The target is an EfeO-type cupredoxin-like domain-containing protein, or possibly one domain of it.

Target sequence: MSEKNYNYYPSEIKVKANQPVEITLDDKVVGCLRAFTIRDLGVSKYARTPDEKIIFTPNKKGTFTFSCSMGMGYGKIIVE

Starting antibody Fv, numbered sequentially along each chain: VH: QVQLQQPGAELVKPGASVKVSCKASGYTLTDVLIYWVKQRPGQGLEWIGRILTANDRINYNQKFKGKATLTVDKSSSTAYMQLSSLTSEDSAVYYCAINTHDGDDLINYWGQGTSVTVSS VL: DIVMTQSQKFMSTSVGDRVSVTCKASQNGGFILAWYQQKPGQSPKALIYSTDIRFSGVPDRFTGSGSGTDFTLTISNVQSEDLAEYFCQQNGRYSSTFGAGTKLELK

Co-folded model of the target and the binder:
Amino acid sequence: MSEKNYNYYPSEIKVKANQPVEITLDDKVVGCLRAFTIRDLGVSKYARTPDEKIIFTPNKKGTFTFSCSMGMGYGKIIVE
Amino acid sequence: QVQLQQPGAELVKPGASVKVSCKASGYTLTDVLIYWVKQRPGQGLEWIGRILTANDRINYNQKFKGKATLTVDKSSSTAYMQLSSLTSEDSAVYYCAINTHDGDDLINYWGQGTSVTVSS
Amino acid sequence: DIVMTQSQKFMSTSVGDRVSVTCKASQNGGFILAWYQQKPGQSPKALIYSTDIRFSGVPDRFTGSGSGTDFTLTISNVQSEDLAEYFCQQNGRYSSTFGAGTKLELK
Repeated sequence: MSEKNYNYYPSEIKVKANQPVEITLDDKVVGCLRAFTIRDLGVSKYARTPDEKIIFTPNKKGTFTFSCSMGMGYGKIIVE
Repeated sequence: QVQLQQPGAELVKPGASVKVSCKASGYTLTDVLIYWVKQRPGQGLEWIGRILTANDRINYNQKFKGKATLTVDKSSSTAYMQLSSLTSEDSAVYYCAINTHDGDDLINYWGQGTSVTVSS
Repeated sequence: DIVMTQSQKFMSTSVGDRVSVTCKASQNGGFILAWYQQKPGQSPKALIYSTDIRFSGVPDRFTGSGSGTDFTLTISNVQSEDLAEYFCQQNGRYSSTFGAGTKLELK
């Protein structure tokens, strides 16, 4: 995952329920966008470097918002 | 601990400008969110704007566009808010605040506020 | 801008009680919600971000909840030092707004 126009890029992702998901934030992601949050899935992780992985297993299907910790970047995760 | 030092008071005349400082002691303002808040006596909090220092992204409350200008001098660890064309409506306490990450934890610090008084 | 409505300007409570401060947003989504505490003569202090995540150093008797447009700050086992004014705040992609505040008073 990267940053374009001060937002996450891509801003929409699709994953499968009950399977591990791994997200990395490349070196273009700066500031609070490095603090990745998916409130409805209980995900909150600050990835300091591009090598740090954000790992979670979504336990419910639906469309959820991901955001930074300070409300400056947004996207959607679709769990099928 | 980060401390944000603001001047206690500024007395200014209508039509003038004032530049309120917010100096971070013991901290470099390289990757923080800095925001400014207005509070008139007995009133609530009014968000003025913010600057994200990692990429210099600035957002203003539309009410304060043309009134407030936010800057950061990273070499002196000081944030500034300039208020222009002052009127009595600008008389208030102005706070600076920062949010920063310590790993997964979000940390918040506030200045003690600057009382700006616009008098004729 | 998103309007944040705190319908109760004052709430009365007693030490040891459980009290809930409410906040309603004028739109669903497009922001994250924060809560602040301000005591008389003091600067505000951030309590909660992202609806339910406490800032570092905030006691766990402060909890945030809510979804959509309806948000709540709950204070369990109220202490005398919790008697203050509480503000909700929305943080959106381009701007932020505060609610008008709720003053928590001792009965």

Nothing here is measured in a lab, and every structure and outcome is a computed prediction.

What happens with heavy R57Y and light G30N? Heavy R57 lies against target Y6 and M72 and hydrogen-bonds to their backbones, while light G30 only grazes target Y74.

Result: a predicted gain, and this becomes the working design. Y57 gives up the hydrogen bonds but stays against Y6 and M72, and N30 now rests on Y74. An aromatic ring plausibly suits a tyrosine and methionine surface, though either mutation could be responsible.

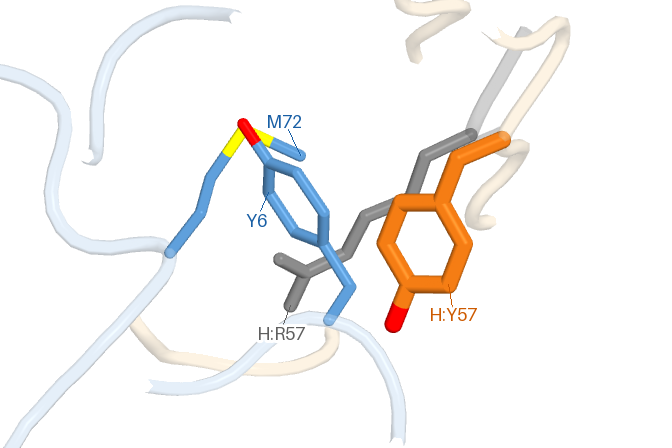
Heavy R57Y beside target Y6 and M72, with the old side chain gray, the new one orange and target residues blue. Throughout, dashed lines are the polar contacts of just the one model drawn; some don't hold up in repeat predictions, and the text doesn't count them.

How about heavy D31G/light R93S? Heavy D31 hydrogen-bonds to the backbone of target G31. Light R93 bonds to the target backbone at N5, Y6, G71 and M72, and leans on N7 and Y74.

Result: a large predicted loss. The binder cannot be placed reliably, so there are no new contacts to read. Both replacements are probably too short to keep the side-chain hydrogen bonds.

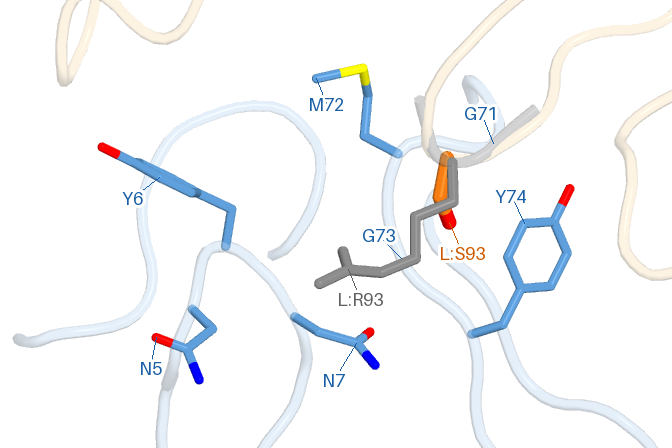
Light R93S with target N5, Y6, N7, G71, M72 and Y74.

What does heavy G103V/light Y49R do? Heavy G103 brushes target Y46, and light Y49, a framework residue, brushes target S69.

Result: the design ranks worse. V103 only skims A35, S44 and Y46, and R49 finds no stable partner. Heavy H101 and D104 lose their hydrogen bonds to target S69 and Y46, suggesting that CDR-H3 has shifted unhelpfully.

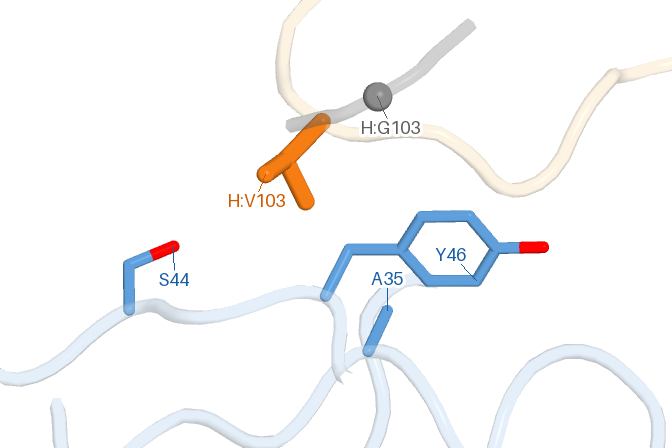
Heavy G103V near target A35, S44 and Y46, with the old binder laid onto the new pose.

What comes of light F31L/R93K? F31 sits at the edge of target Y74, and R93 links the target's N5–N7 stretch with G71–Y74.

Result: strongly disfavored by the calculation. L31 makes no lasting contact. K93 keeps the bonds to Y6, G71 and M72 but loses N5 and N7. Lysine preserves the charge, yet its single amino group may not replace arginine's broad fan of hydrogen-bond donors.

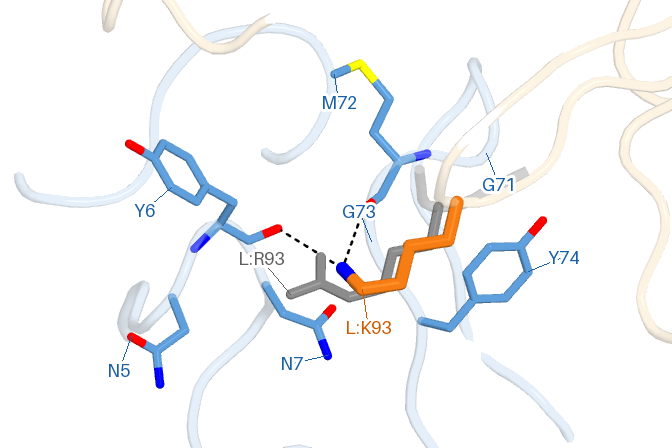
Light R93K with target N5, Y6, N7, G71, M72 and Y74.

What if leucine and isoleucine trade places, in heavy L33I/light I32L? Heavy L33 covers target M70 and M72, and light I32 rests on target G71.

Result: this is expected to hurt badly. Heavy I33 keeps M70 and picks up C32 but leaves M72, while light L32 spreads across S69, M70 and G71. These isomers differ in where they branch, so the fit around this target loop probably depends on shape as well as hydrophobicity.

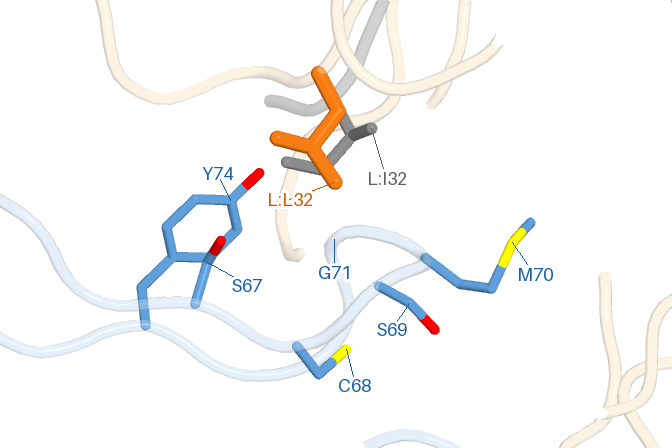
Light I32L beside target S69, M70, G71 and Y74.

How does heavy L106G/light N30Y fare? Heavy L106, in CDR-H3, presses on target M70, and light N30 on target Y74.

Result: it ranks far worse. G106 loses hold of the target, while Y30 keeps Y74 and adds T65. Removing part of the nonpolar cover over M70 is a likely cost, although the tyrosine cannot be cleared of blame.

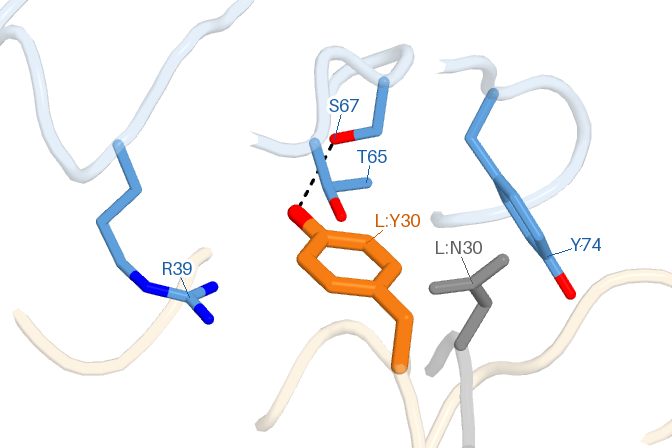
Light N30Y near target R39, T65, S67 and Y74.

And light N30T/G92R? N30 lies against target Y74, and G92, in CDR-L3, skirts target G71, M72 and Y74.

Result: the calculation strongly disfavors the pair. T30 touches T65 and Y74, R92 merely grazes G71 and Y74, and light I32 comes off G71. A long side chain at 92 may crowd this corner or disturb a loop shape that relies on glycine's flexibility.

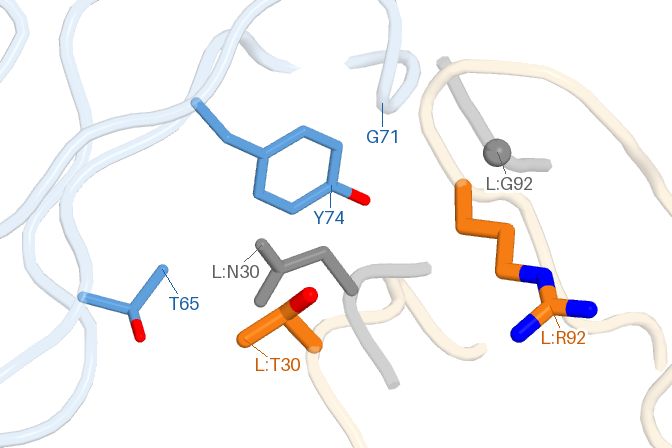
Light N30T/G92R with target T65, G71 and Y74.

What is the effect of heavy A54V/light R93L? Heavy A54 touches target V30, and light R93 reaches the target backbone around Y6 and M72.

Result: a predicted loss. V54 still touches V30. L93 keeps the main-chain bond to G71 and the contact with Y74, but its side chain cannot hydrogen-bond, a plausible cost. The drop is smaller than with F31L/R93K, so charge at 93 cannot be the whole explanation.

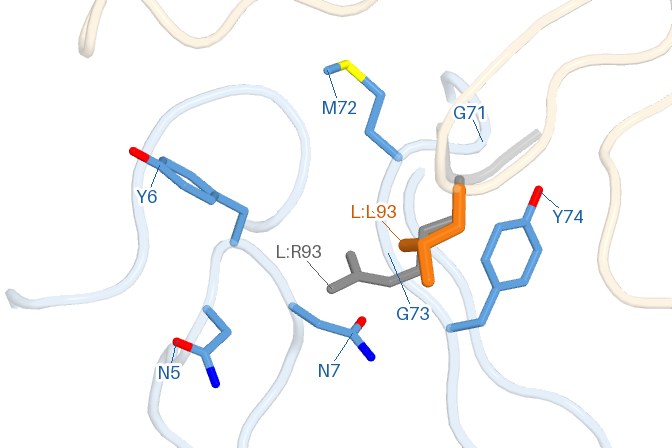
Light R93L with target N5, Y6, N7, G71, M72 and Y74.

Where does heavy N55Y/N99D land? N55 sits on target V30, and N99 on target M70.

Result: it ranks worse than the working design. Y55 spreads over target E3, Y6, V30, L33 and M72 and bonds to the V30 backbone. However, D99 hardly reaches M70, and heavy L33 and R50 lose M72. A charge beside nonpolar M70, or displaced packing on M72, may outweigh the tyrosine's new contacts.

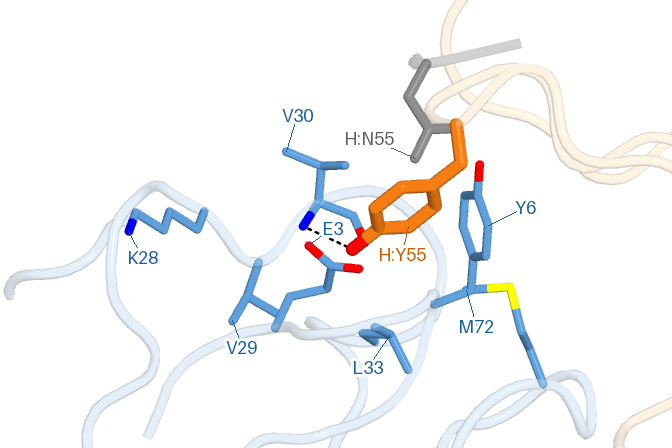
Heavy N55Y among target E3, Y6, V30, L33 and M72.

What follows from heavy Y57S/light D52N? Heavy Y57 lies on target Y6 and M72, and light D52 forms a salt bridge with target R39.

Result: the change is expected to hurt. Neither new residue stays in contact with the target. Serine lacks the ring's surface and asparagine lacks the charge, so either loss could account for the decline.

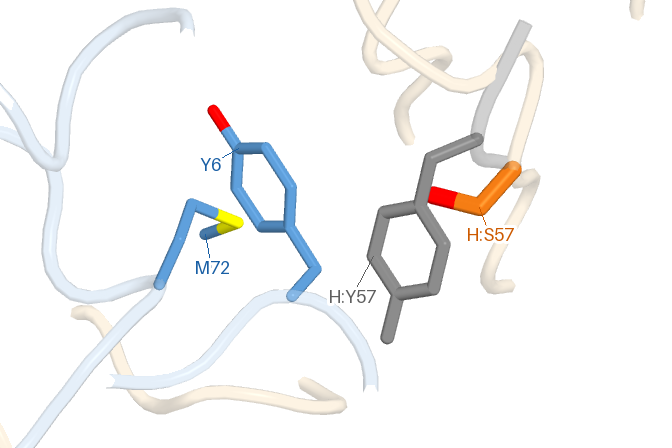
Heavy Y57S beside target Y6 and M72.

What about heavy L52D/light N30R? Heavy L52 rests against target Y6 and G31, and light N30 against target Y74.

Result: disfavored by the calculation. D52 bonds to the backbone of C32 and touches M72, and R30 stays on Y74. Heavy D31 loses its bond to target G31. The new hydrogen bond may not repay the cost of putting a carboxylate in a largely nonpolar spot.

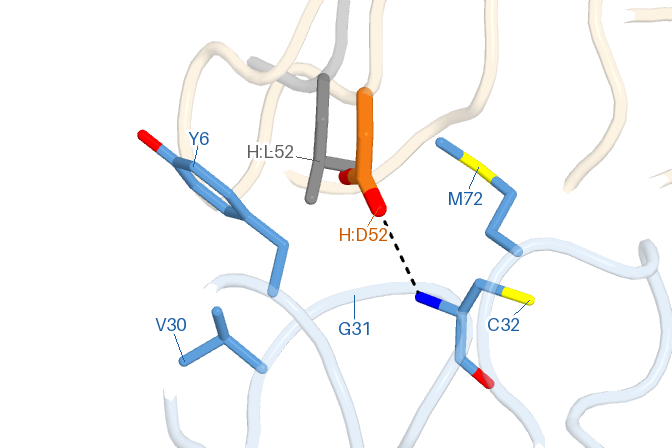
Heavy L52D with target Y6, V30, G31, C32 and M72.

How does light F31W/R93K compare? F31 has only a glancing contact with target Y74, while R93 ties together target N5–N7 and G71–Y74.

Result: the predicted loss is large. W31 finds no firm contact, and light N30 leaves Y74. K93 bonds to N5, Y6 and G71 but misses N7 and M72. Both lysine designs fall short of arginine's reach, but both also replace F31, so the causes remain entangled.

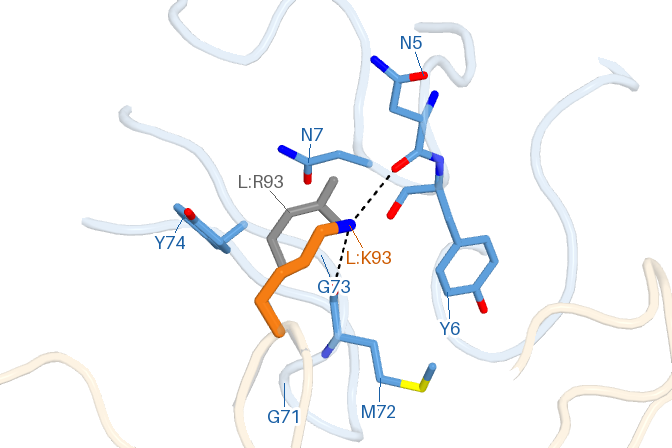
Light R93K with target N5, Y6, N7, G71, M72 and Y74.

What do two aspartates do in heavy G103D/L106D? G103 lightly touches target Y46, and L106 helps cover target M70.

Result: they rank far worse. D103 forms a salt bridge with target R48, but D106 drops away from M70, and heavy H101 and D104 lose their hydrogen bonds to S69 and Y46. A new ion pair seems poor compensation for those lost contacts.

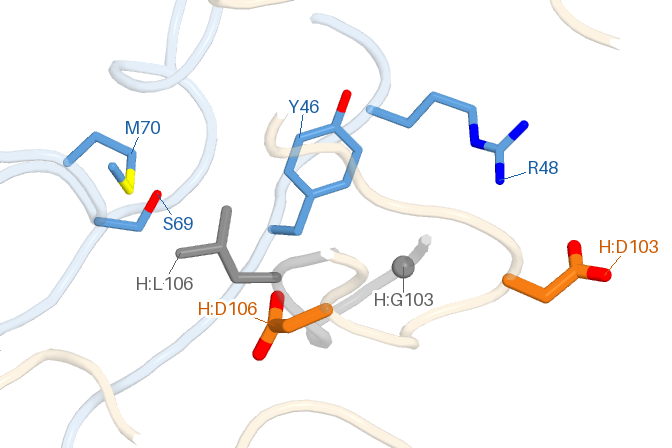
Heavy G103D/L106D with target Y46, R48, S69 and M70.

What happens with heavy D31V/R50I? D31 bonds to the backbone of target G31, and R50 lies along target M72.

Result: strongly disfavored, with no trustworthy model of the complex. Valine cannot make aspartate's hydrogen bond, and isoleucine is shorter than arginine, but without a pose these explanations remain guesses.

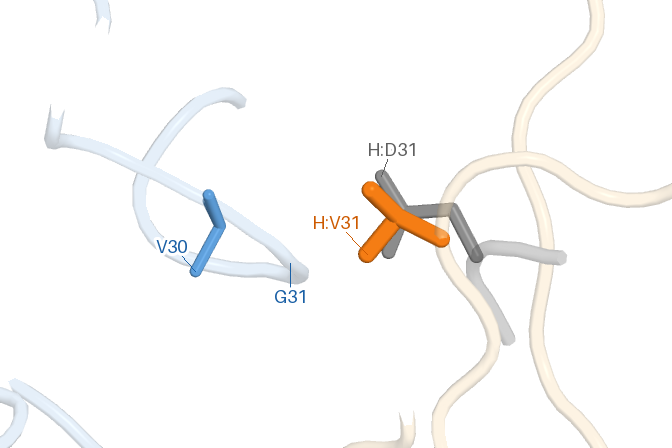
Heavy D31V near target V30 and G31.

And heavy R50K/light G92D? Heavy R50 contacts target M72, and light G92 passes close to target G71, M72 and Y74.

Result: the pair is expected to hurt considerably. K50 keeps M72, and D92 only brushes G71 and M72. Light R93 loses target N7, and heavy L52 moves from Y6 and G31 to C32. A side chain at 92 may again be unsettling its surroundings, though the lysine could contribute.

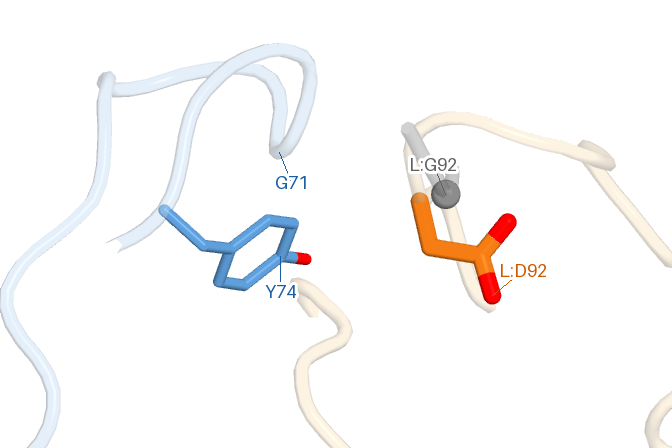
Light G92D beside target G71 and Y74.

How does heavy A54Y/H101L turn out? A54 touches target V30. H101 lies on target A35 and Y46 and hydrogen-bonds to S69.

Result: a large predicted loss. Y54 still contacts just V30. L101 keeps A35 and Y46 and adds M70, but cannot bond to S69, and heavy D31 and L52 both lose target G31. The missing polar bond or the extra bulk at 54 could be responsible.

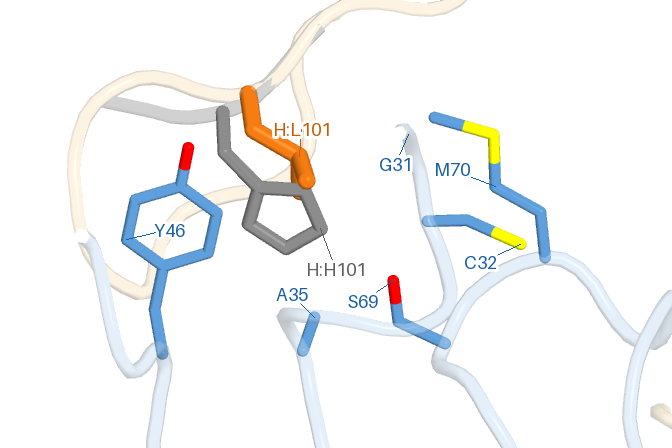
Heavy H101L with target A35, Y46, S69 and M70.

What does heavy L106V/light G92L bring? Heavy L106 sits against target M70, and light G92 borders target G71, M72 and Y74.

Result: the design ranks far worse and yields no dependable pose. Valine may be too short to reach M70, and leucine too bulky for position 92. Every replacement at either site has come with a large predicted loss, though always alongside another mutation.

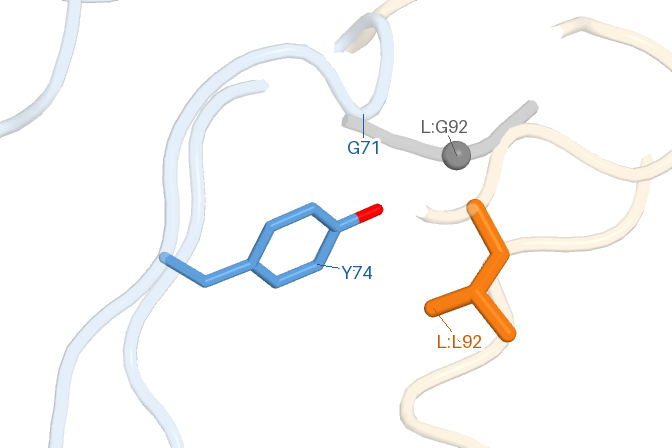
Light G92L near target G71 and Y74, with the variant laid onto the earlier design's pose.

What comes of heavy N99F/light T51F? Heavy N99 contacts target M70, and light T51 just reaches target R39.

Result: favored by the calculation, and this becomes the working design. F99 lies on M70, joined by heavy Y35, and F51 settles against R39. Aromatic rings pair well with both methionine sulfur and arginine's flat, charged end, so either mutation or both may help.

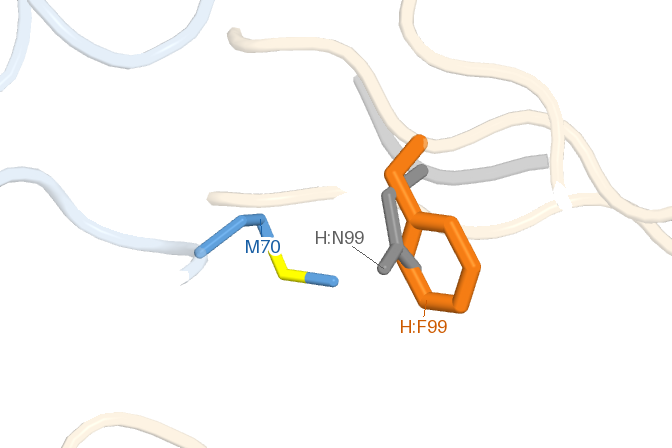
Heavy N99F beside target M70.

The best design overall therefore carries heavy R57Y/N99F and light G30N/T51F. It ranks far better than the start, and its predicted interface is moderately confident.

Final sequence: VH: QVQLQQPGAELVKPGASVKVSCKASGYTLTDVLIYWVKQRPGQGLEWIGRILTANDYINYNQKFKGKATLTVDKSSSTAYMQLSSLTSEDSAVYYCAIFTHDGDDLINYWGQGTSVTVSS VL: DIVMTQSQKFMSTSVGDRVSVTCKASQNGNFILAWYQQKPGQSPKALIYSFDIRFSGVPDRFTGSGSGTDFTLTISNVQSEDLAEYFCQQNGRYSSTFGAGTKLELK

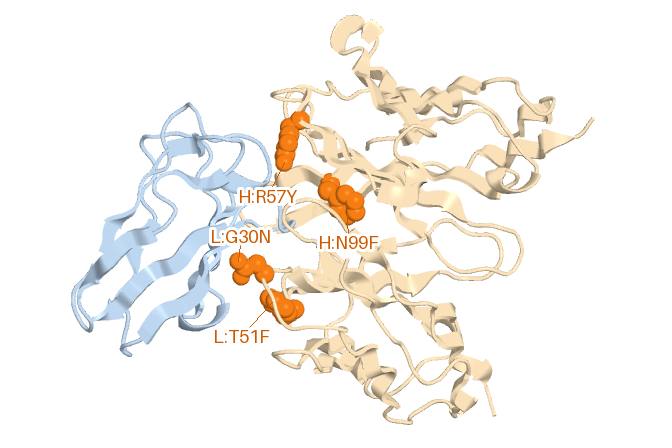
The whole final complex, with the target pale blue, the binder pale orange and side chains that differ from the start as orange spheres.

What does this target want from a binder? The predictions favor close, mostly nonpolar packing around its S69–M72 loop. Heavy L33, Y35, F99 and L106 surround target M70, while heavy L33, R50 and Y57 cover M72, with the Y57 ring also meeting Y6. Light I32 fits against target G71 and Y74, and light N30 adds a small polar side chain on Y74.

Around that core, they favor well-placed polar groups: arginine at light 93 for the target's exposed backbone, aspartate at heavy 31 for target G31, histidine at heavy 101 for S69, and aspartate at heavy 104 for K45 and the Y46 backbone. Target R39 is met by an acid at light 52 and an aromatic ring at light 51.

They disfavor designs that shorten heavy L106, put acids at heavy 52, 99 or 106, or replace the glycines at light 92 and heavy 103. Even conservative swaps appear in large predicted losses, and extra contacts often accompany a worse ranking. Since every mutation was tested with a partner, these position-by-position preferences remain inferences.